Nanobody substitutions against an archaeal HTH cro/C1-type protein

The target is the HTH cro/C1-type domain-containing protein from Thermoprotei archaeon.

Target sequence: MVRTRCELATKYVIPAVRALVASILVSKYGLTQVEAAKKMGTTQAAISYYLNSKRGFKAITILKKNREILKDIEDFTEAIYRENLSEEELAGALCRICRKIRDISEFKIY

Starting nanobody, numbered sequentially along the chain: DVQLQESGGGLVQAGGSLRLSCAASGSILSFHKMGWWRQAPGKEREFVARITGRVVIALADSVKGRFTISIDSAENTLALQMNRLKPEDTAVYYCFAQNEREYWGQGTQVTVSS

Predicted complex (target, then binder):
Amino acid sequence: MVRTRCELATKYVIPAVRALVASILVSKYGLTQVEAAKKMGTTQAAISYYLNSKRGFKAITILKKNREILKDIEDFTEAIYRENLSEEELAGALCRICRKIRDISEFKIY
Amino acid sequence: DVQLQESGGGLVQAGGSLRLSCAASGSILSFHKMGWWRQAPGKEREFVARITGRVVIALADSVKGRFTISIDSAENTLALQMNRLKPEDTAVYYCFAQNEREYWGQGTQVTVSS
């Protein structure tokens, strides 16, 4: 059930959120991309790919314009940095954030 | 020194609702982890829900879809909205907060009758 609701967002929203989280872990908290990927339960290659693509850059820019979403991503990132979240905790919080993002106009069609 | 004080507990019939609040003496936004735990008689303390800032990090499977955790920064409180209560939800509910140290409230009793 949870996987089904996130499948439509997988191509666009989830990678963008992960990329922004990784960017904050690196820039604000001083982690390498490898360390950030490990904390996030993903691969460095996936993060690097999204950060270096035009699609990734555009998606991150859209997320940063929405203050409520940006604040949620910042809070999620702080939890990731300060704690060792389980895979279930990471997936659940990410899914809840992605549901909010799907409702903003720039992402509704995706 | 931070003090946590729960309120809103009481007796309710099965199917009913209660809203618990936890007031903090310091800024609630200074904690990187906050949540609710509960303890039924004769059982170990059990996780209920956890939040960082406004982001819900975890909910116990037994309360998913029925309980909602939230923070009201203007009132400096942590809340737990409990809907569709069951007798199994009967417990003392404890507010938890953490920064460099862990803080616990004294607990508030919730009793759900059939």

Every statement about binding here comes from assessing interfaces in predicted structures, so both structures and outcomes are computed rather than measured.

Mutant 1. A58P is predicted to weaken binding sharply. In the baseline, the starting nanobody, A58 of CDR2 only grazes target E89 and R96, and with proline the model cannot place the binder reliably. Proline restricts the backbone and removes its NH, which may disturb the neighbouring binder residues that hydrogen-bond to R96.

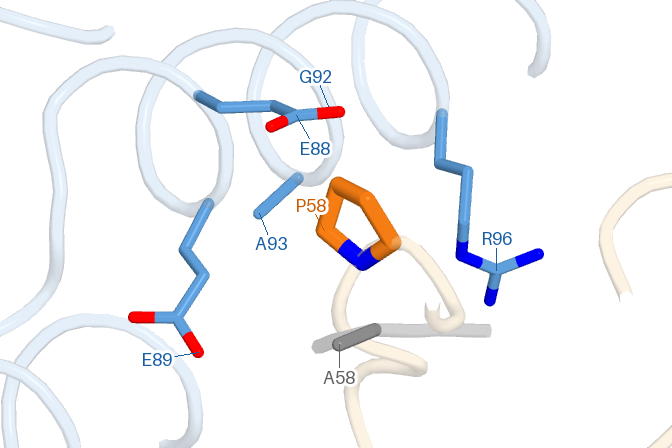
A58P near target E89 and R96, with the old side chain gray, the new one orange and target residues blue. In every panel, a dashed line is a polar contact in that particular model; the description keeps to bonds found in a majority of the models.

Mutant 2. H32Q comes out behind in the prediction. The CDR1 histidine rests against target R82, while the glutamine mutant has no dependable pose. A flat ring may suit the arginine better than a flexible amide does.

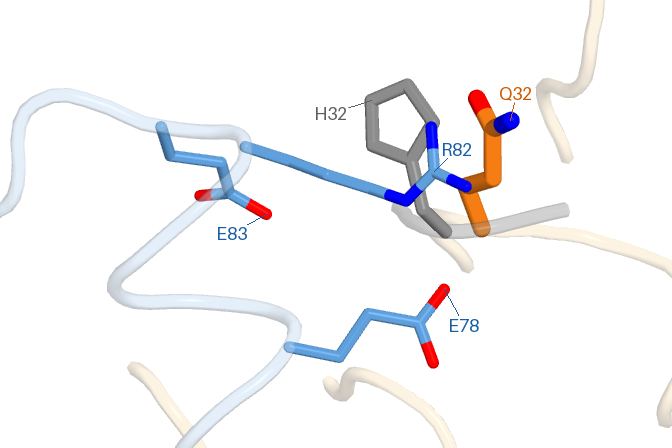
H32Q with target E78, R82 and E83.

Mutant 3. With H32P, predicted affinity falls. The binding geometry again becomes uncertain. Proline probably cannot reproduce the histidine's contact with target R82, and it also constrains CDR1.

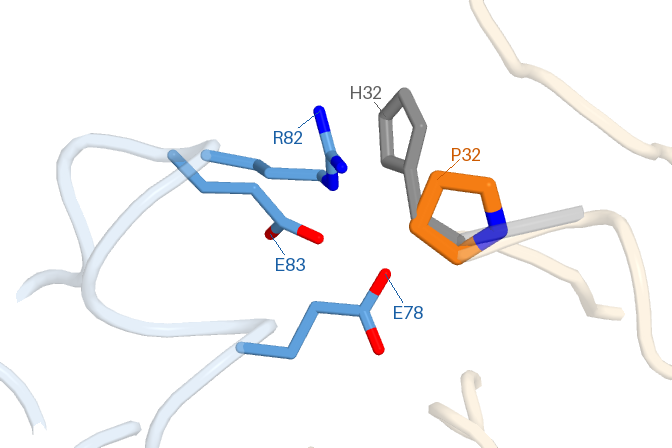
H32P beside target E78, R82 and E83.

Mutant 4. V56D is predicted to be very harmful. V56 in CDR2 lies against target R96 and hydrogen-bonds to it through the backbone. Aspartate might seem a good partner for arginine, but no convincing complex forms. The surrounding target surface includes F76, L85 and A93, where burying a charge would probably be costly.

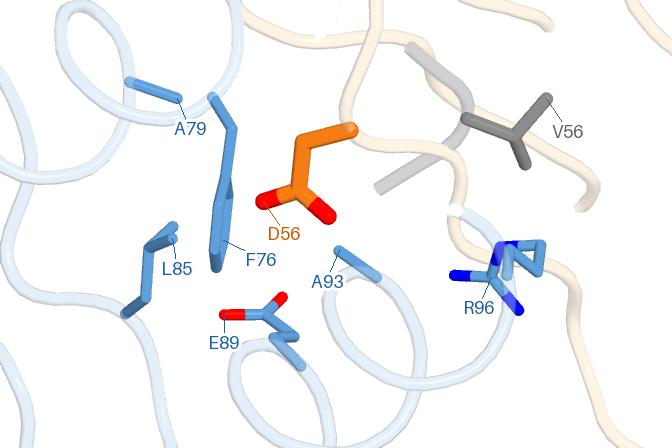
V56D, laid onto the earlier design's pose, with target F76, L85, A93 and R96.

Mutant 5. K33Y+T52R makes the modelled interaction much weaker. In the baseline, K33 of CDR1 touches target E83 and T52 of CDR2 touches target A79. The mutant's placement is unresolved. Losing a positive charge near glutamate or crowding the small alanine could each be responsible.

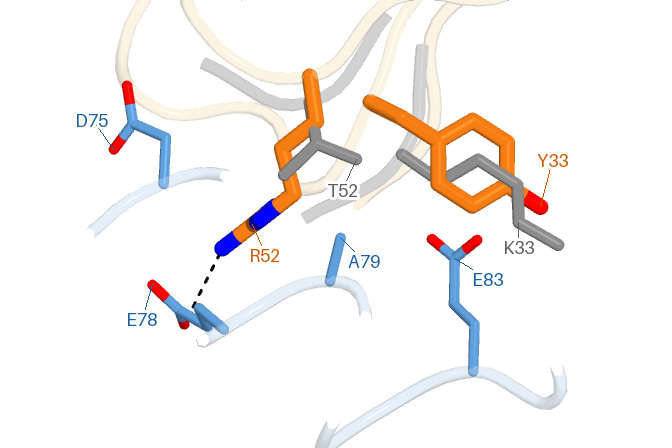
K33Y+T52R with target D75, E78, A79 and E83.

Mutant 6. V56I lowers predicted affinity steeply. Isoleucine keeps valine's branched, nonpolar character and adds just one carbon, yet the pose against target R96 is no longer trustworthy. Together with V56D, this suggests that the site is sensitive to size as well as polarity.

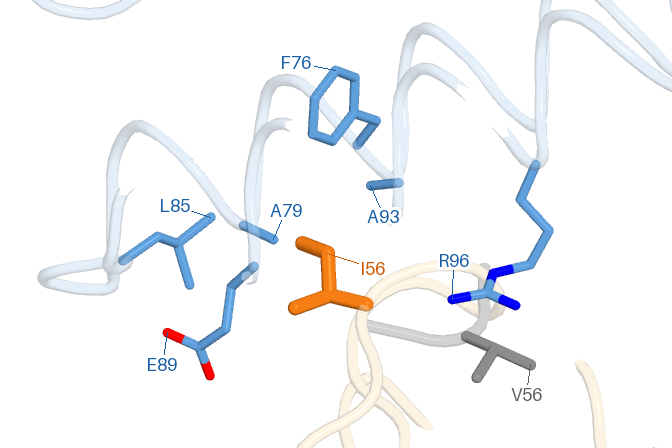
V56I among target F76, A79, L85 and R96.

Mutant 7. T52M is predicted to weaken binding. Threonine sits against target A79, whereas methionine leaves the docking uncertain. A long, unbranched side chain may fit this close contact less well than one branched near the backbone.

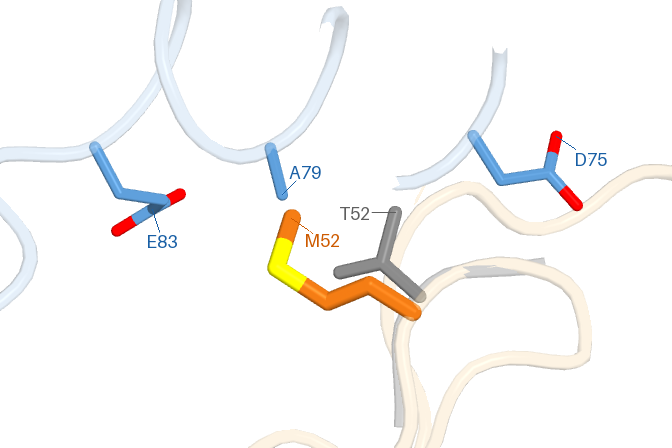
T52M with target D75, A79 and E83.

Mutant 8. R54Y+I57P comes out far behind in the prediction. In the baseline's CDR2, R54 makes a backbone hydrogen bond to target D75, while I57 contacts target E89 and makes a backbone hydrogen bond to R96. The mutant finds no reliable position. Proline could disrupt the latter bond, but its effect cannot be separated from the tyrosine's.

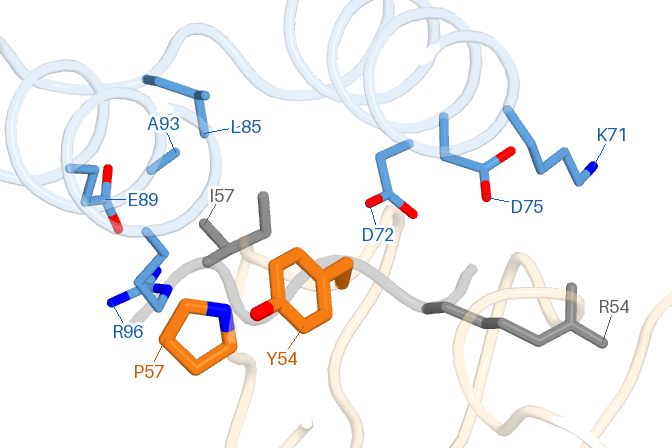
R54Y+I57P with target D72, D75, E89 and R96.

Mutant 9. With R54S, predicted affinity rises. Serine keeps the backbone hydrogen bond to target D75 and adds hydrogen bonds to D72 and D75. Binder V55 gains contact with target F76, although binder K33 loses its contact with E83. Arginine formed no salt bridge here, and a short hydroxyl side chain seems better placed to meet the aspartates. This mutant becomes the baseline.

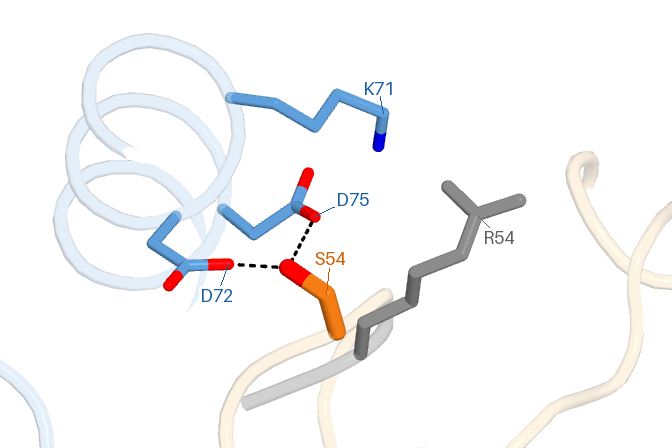
R54S beside target K71, D72 and D75.

Mutant 10. V55F is predicted to weaken binding greatly. This CDR2 valine nestles against target D72, F76 and I97, and with phenylalanine the model settles on no clear arrangement. The ring is probably too large for the space.

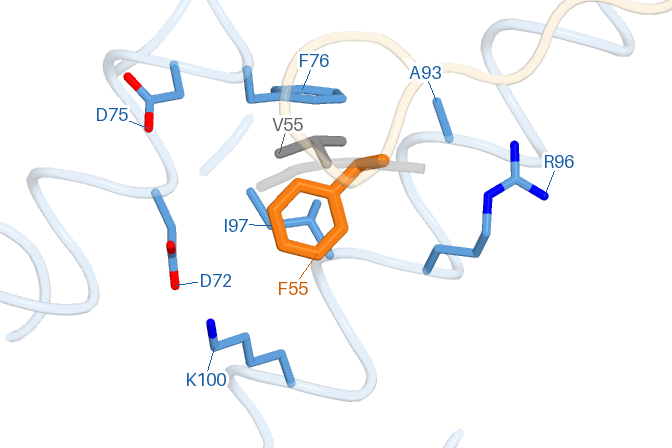
V55F among target D72, F76, R96 and I97.

Mutant 11. With V56S+A58V, the modelled interaction gets much weaker. V56 had both packing and a backbone hydrogen bond with target R96, while A58 only brushed E89 and R96. The new pose is unreliable. Loss of nonpolar surface at 56 would fit the earlier results, but the added bulk at 58 may also matter.

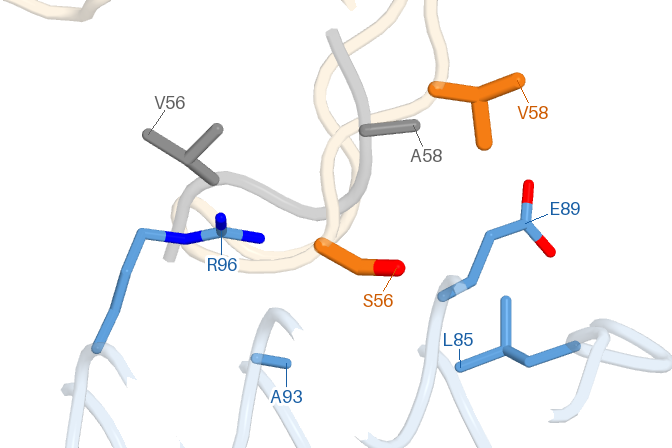
V56S+A58V with target L85, E89, A93 and R96.

Mutant 12. A58K+Q98E is predicted to be strongly harmful. A58 is at the margin of target E89 and R96, and Q98 in CDR3 has no consistent target contact. The mutant cannot be docked with confidence, and the contacts do not show which substitution is responsible.

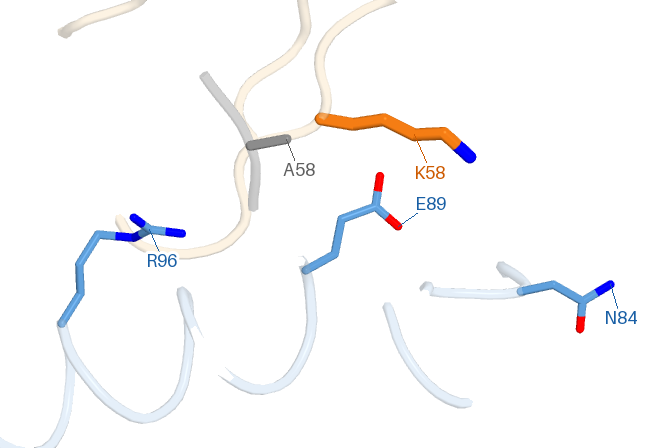
A58K with target N84, E89 and R96.

Mutant 13. I57L causes a large fall in predicted affinity. Isoleucine lies against target E89 with its backbone bonded to R96, but its isomer yields no credible pose. Moving the branch point leaves hydrophobicity much the same, so shape is the likelier cause.

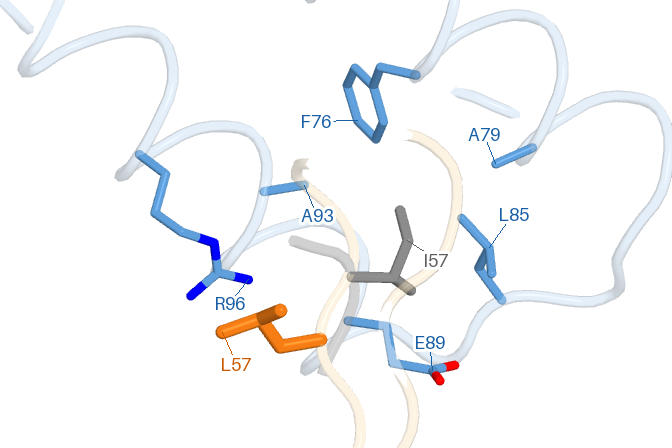
I57L with target L85, E89, A93 and R96.

Mutant 14. G53Y+I57V comes out well behind in the prediction, by a large margin. G53 in CDR2 skims target D75, and I57 meets E89 and R96. The mutant's orientation is left in doubt. Tyrosine may crowd the loop, or valine may remove useful packing; neither is tested alone.

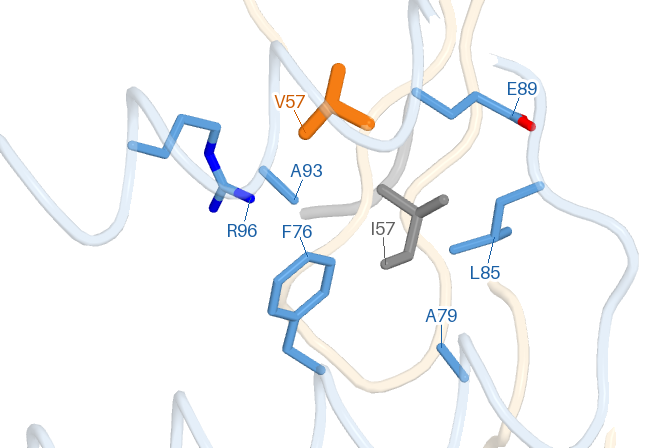
I57V with target L85, E89, A93 and R96.

Mutant 15. A58K alone is predicted to weaken binding. Lysine packs against target E89, which alanine hardly reached, but the binder shifts. Its V55 gains a backbone hydrogen bond to target R96, and its V56 gains contact with F76 and L85. Meanwhile binder H32 leaves target R82, T52 leaves A79, and binder R50 loses its salt bridge to E89. Those losses apparently outweigh the gains, and the baseline still carries only R54S.

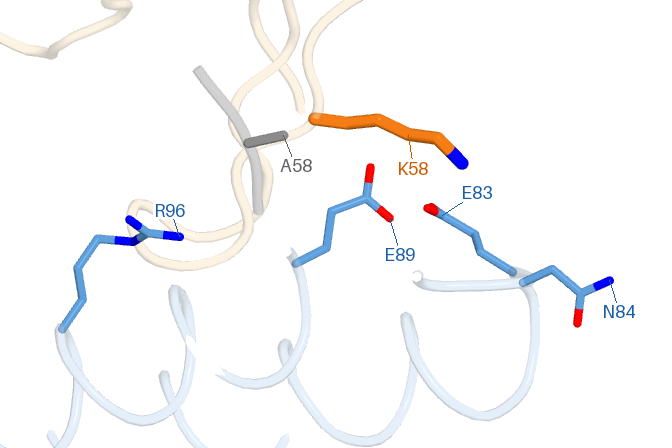
A58K with target E83, N84, E89 and R96.

Mutant 16. H32Y+T52I is predicted to strengthen binding. Y32 keeps the histidine's contacts with target E78 and R82, and adds packing and a hydrogen bond with E83. I52 keeps target A79 and also reaches E83. Binder K33 gains a salt bridge to E83 as binder R50 loses one. Binder V55 now packs against and backbone-bonds to target R96, while S54 gives up its bonds to D75.

A longer ring with a hydroxyl and a larger branched side chain plausibly cover this part of the helix better, though neither can be credited alone. Both join R54S in the baseline.

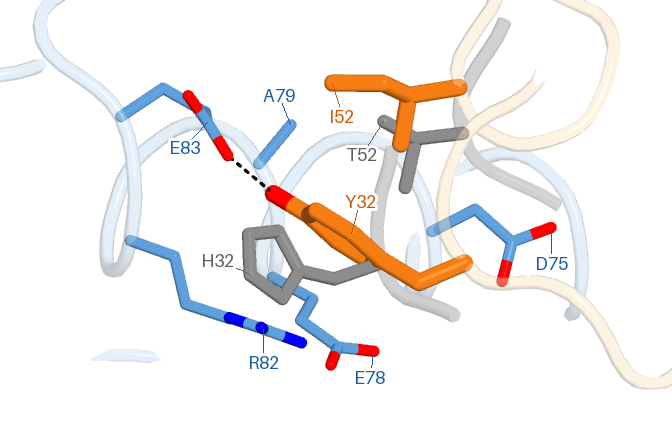
H32Y+T52I with target E78, A79, R82 and E83.

Mutant 17. With Q98E, predicted affinity falls sharply. Neither residue has a lasting target contact. Elsewhere, binder S54 regains its bonds to target D75, and binder V55 trades R96 and I97 for F76. Extra negative charge may be unwelcome near a largely acidic site, but the contacts do not directly explain so large an effect.

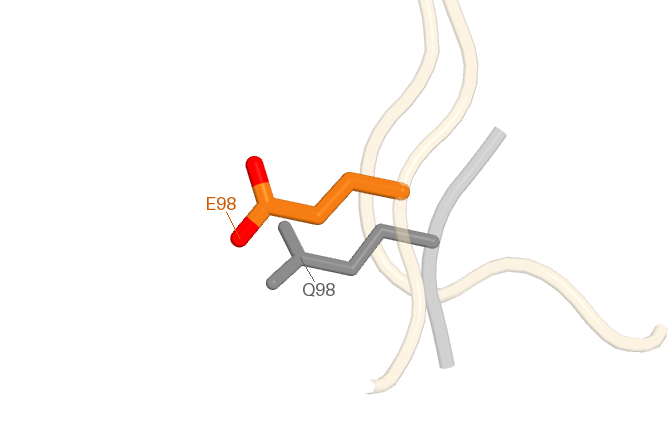
Q98E, with no target residue close enough to be drawn.

Mutant 18. A58K, now on the baseline carrying H32Y+T52I+R54S, comes out ahead in the prediction. Alanine already touches target E89 here and lysine does too, with no new salt bridge, so the contacts leave the gain unexplained. A positive charge near glutamate may help once Y32 and I52 hold the binder in place, which could account for the contrast with mutant 15. The substitution is kept.

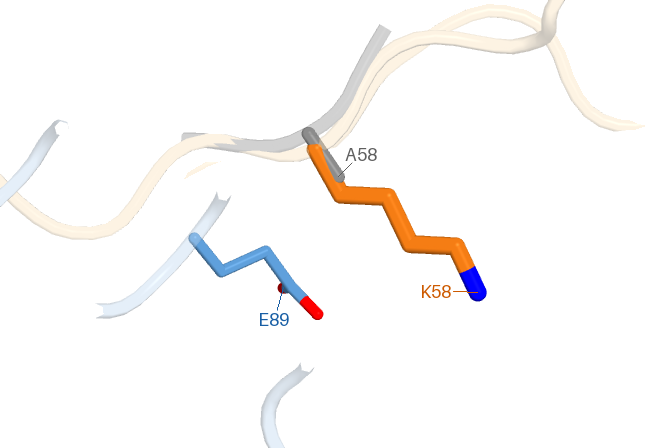
A58K beside target E89.

The best design overall is H32Y+T52I+R54S+A58K. Its interface is modelled with confidence, and it is predicted to bind far more strongly than the starting nanobody.

Final sequence: DVQLQESGGGLVQAGGSLRLSCAASGSILSFYKMGWWRQAPGKEREFVARIIGSVVIKLADSVKGRFTISIDSAENTLALQMNRLKPEDTAVYYCFAQNEREYWGQGTQVTVSS

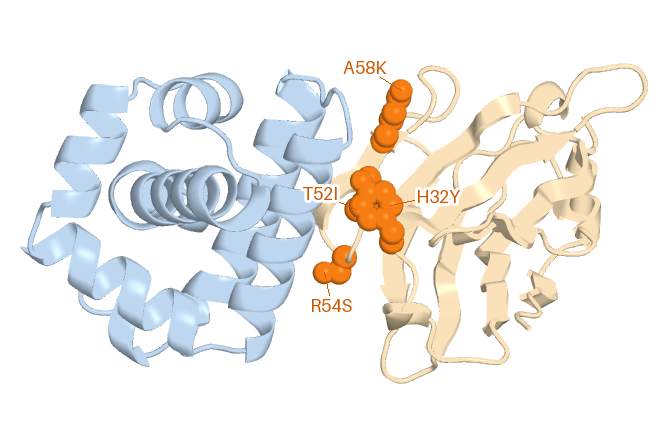
The whole final complex, with the target pale blue, the binder pale orange and side chains that differ from the start as orange spheres.

The predictions favor a binder that meets this target mainly through CDR2, with closely fitted, branched nonpolar side chains. In the final model, binder V55 contacts target D72, R96 and I97 and makes a backbone hydrogen bond to R96. Binder V56 covers target F76, A79 and L85, I57 lies against R96, and I52 spans A79 and E83.

Around this core, the predictions favor hydrogen-bonding and positive groups. A small hydroxyl side chain suits binder position 54, where serine bonds to target D72 and K100. A ring suits position 32, where tyrosine covers target E78 and R82 and bonds to E83. Binder K33, R50 and K64 form salt bridges with target E83, E89 and E88, respectively. Lysine at binder position 58 is favored only with Y32 and I52 present.

The predictions disfavor a bulky ring at binder position 55, charge or extra size at 56, and even leucine at 57. They also argue against proline at 32 or 58, glutamine at 32, methionine at 52 and glutamate at 98.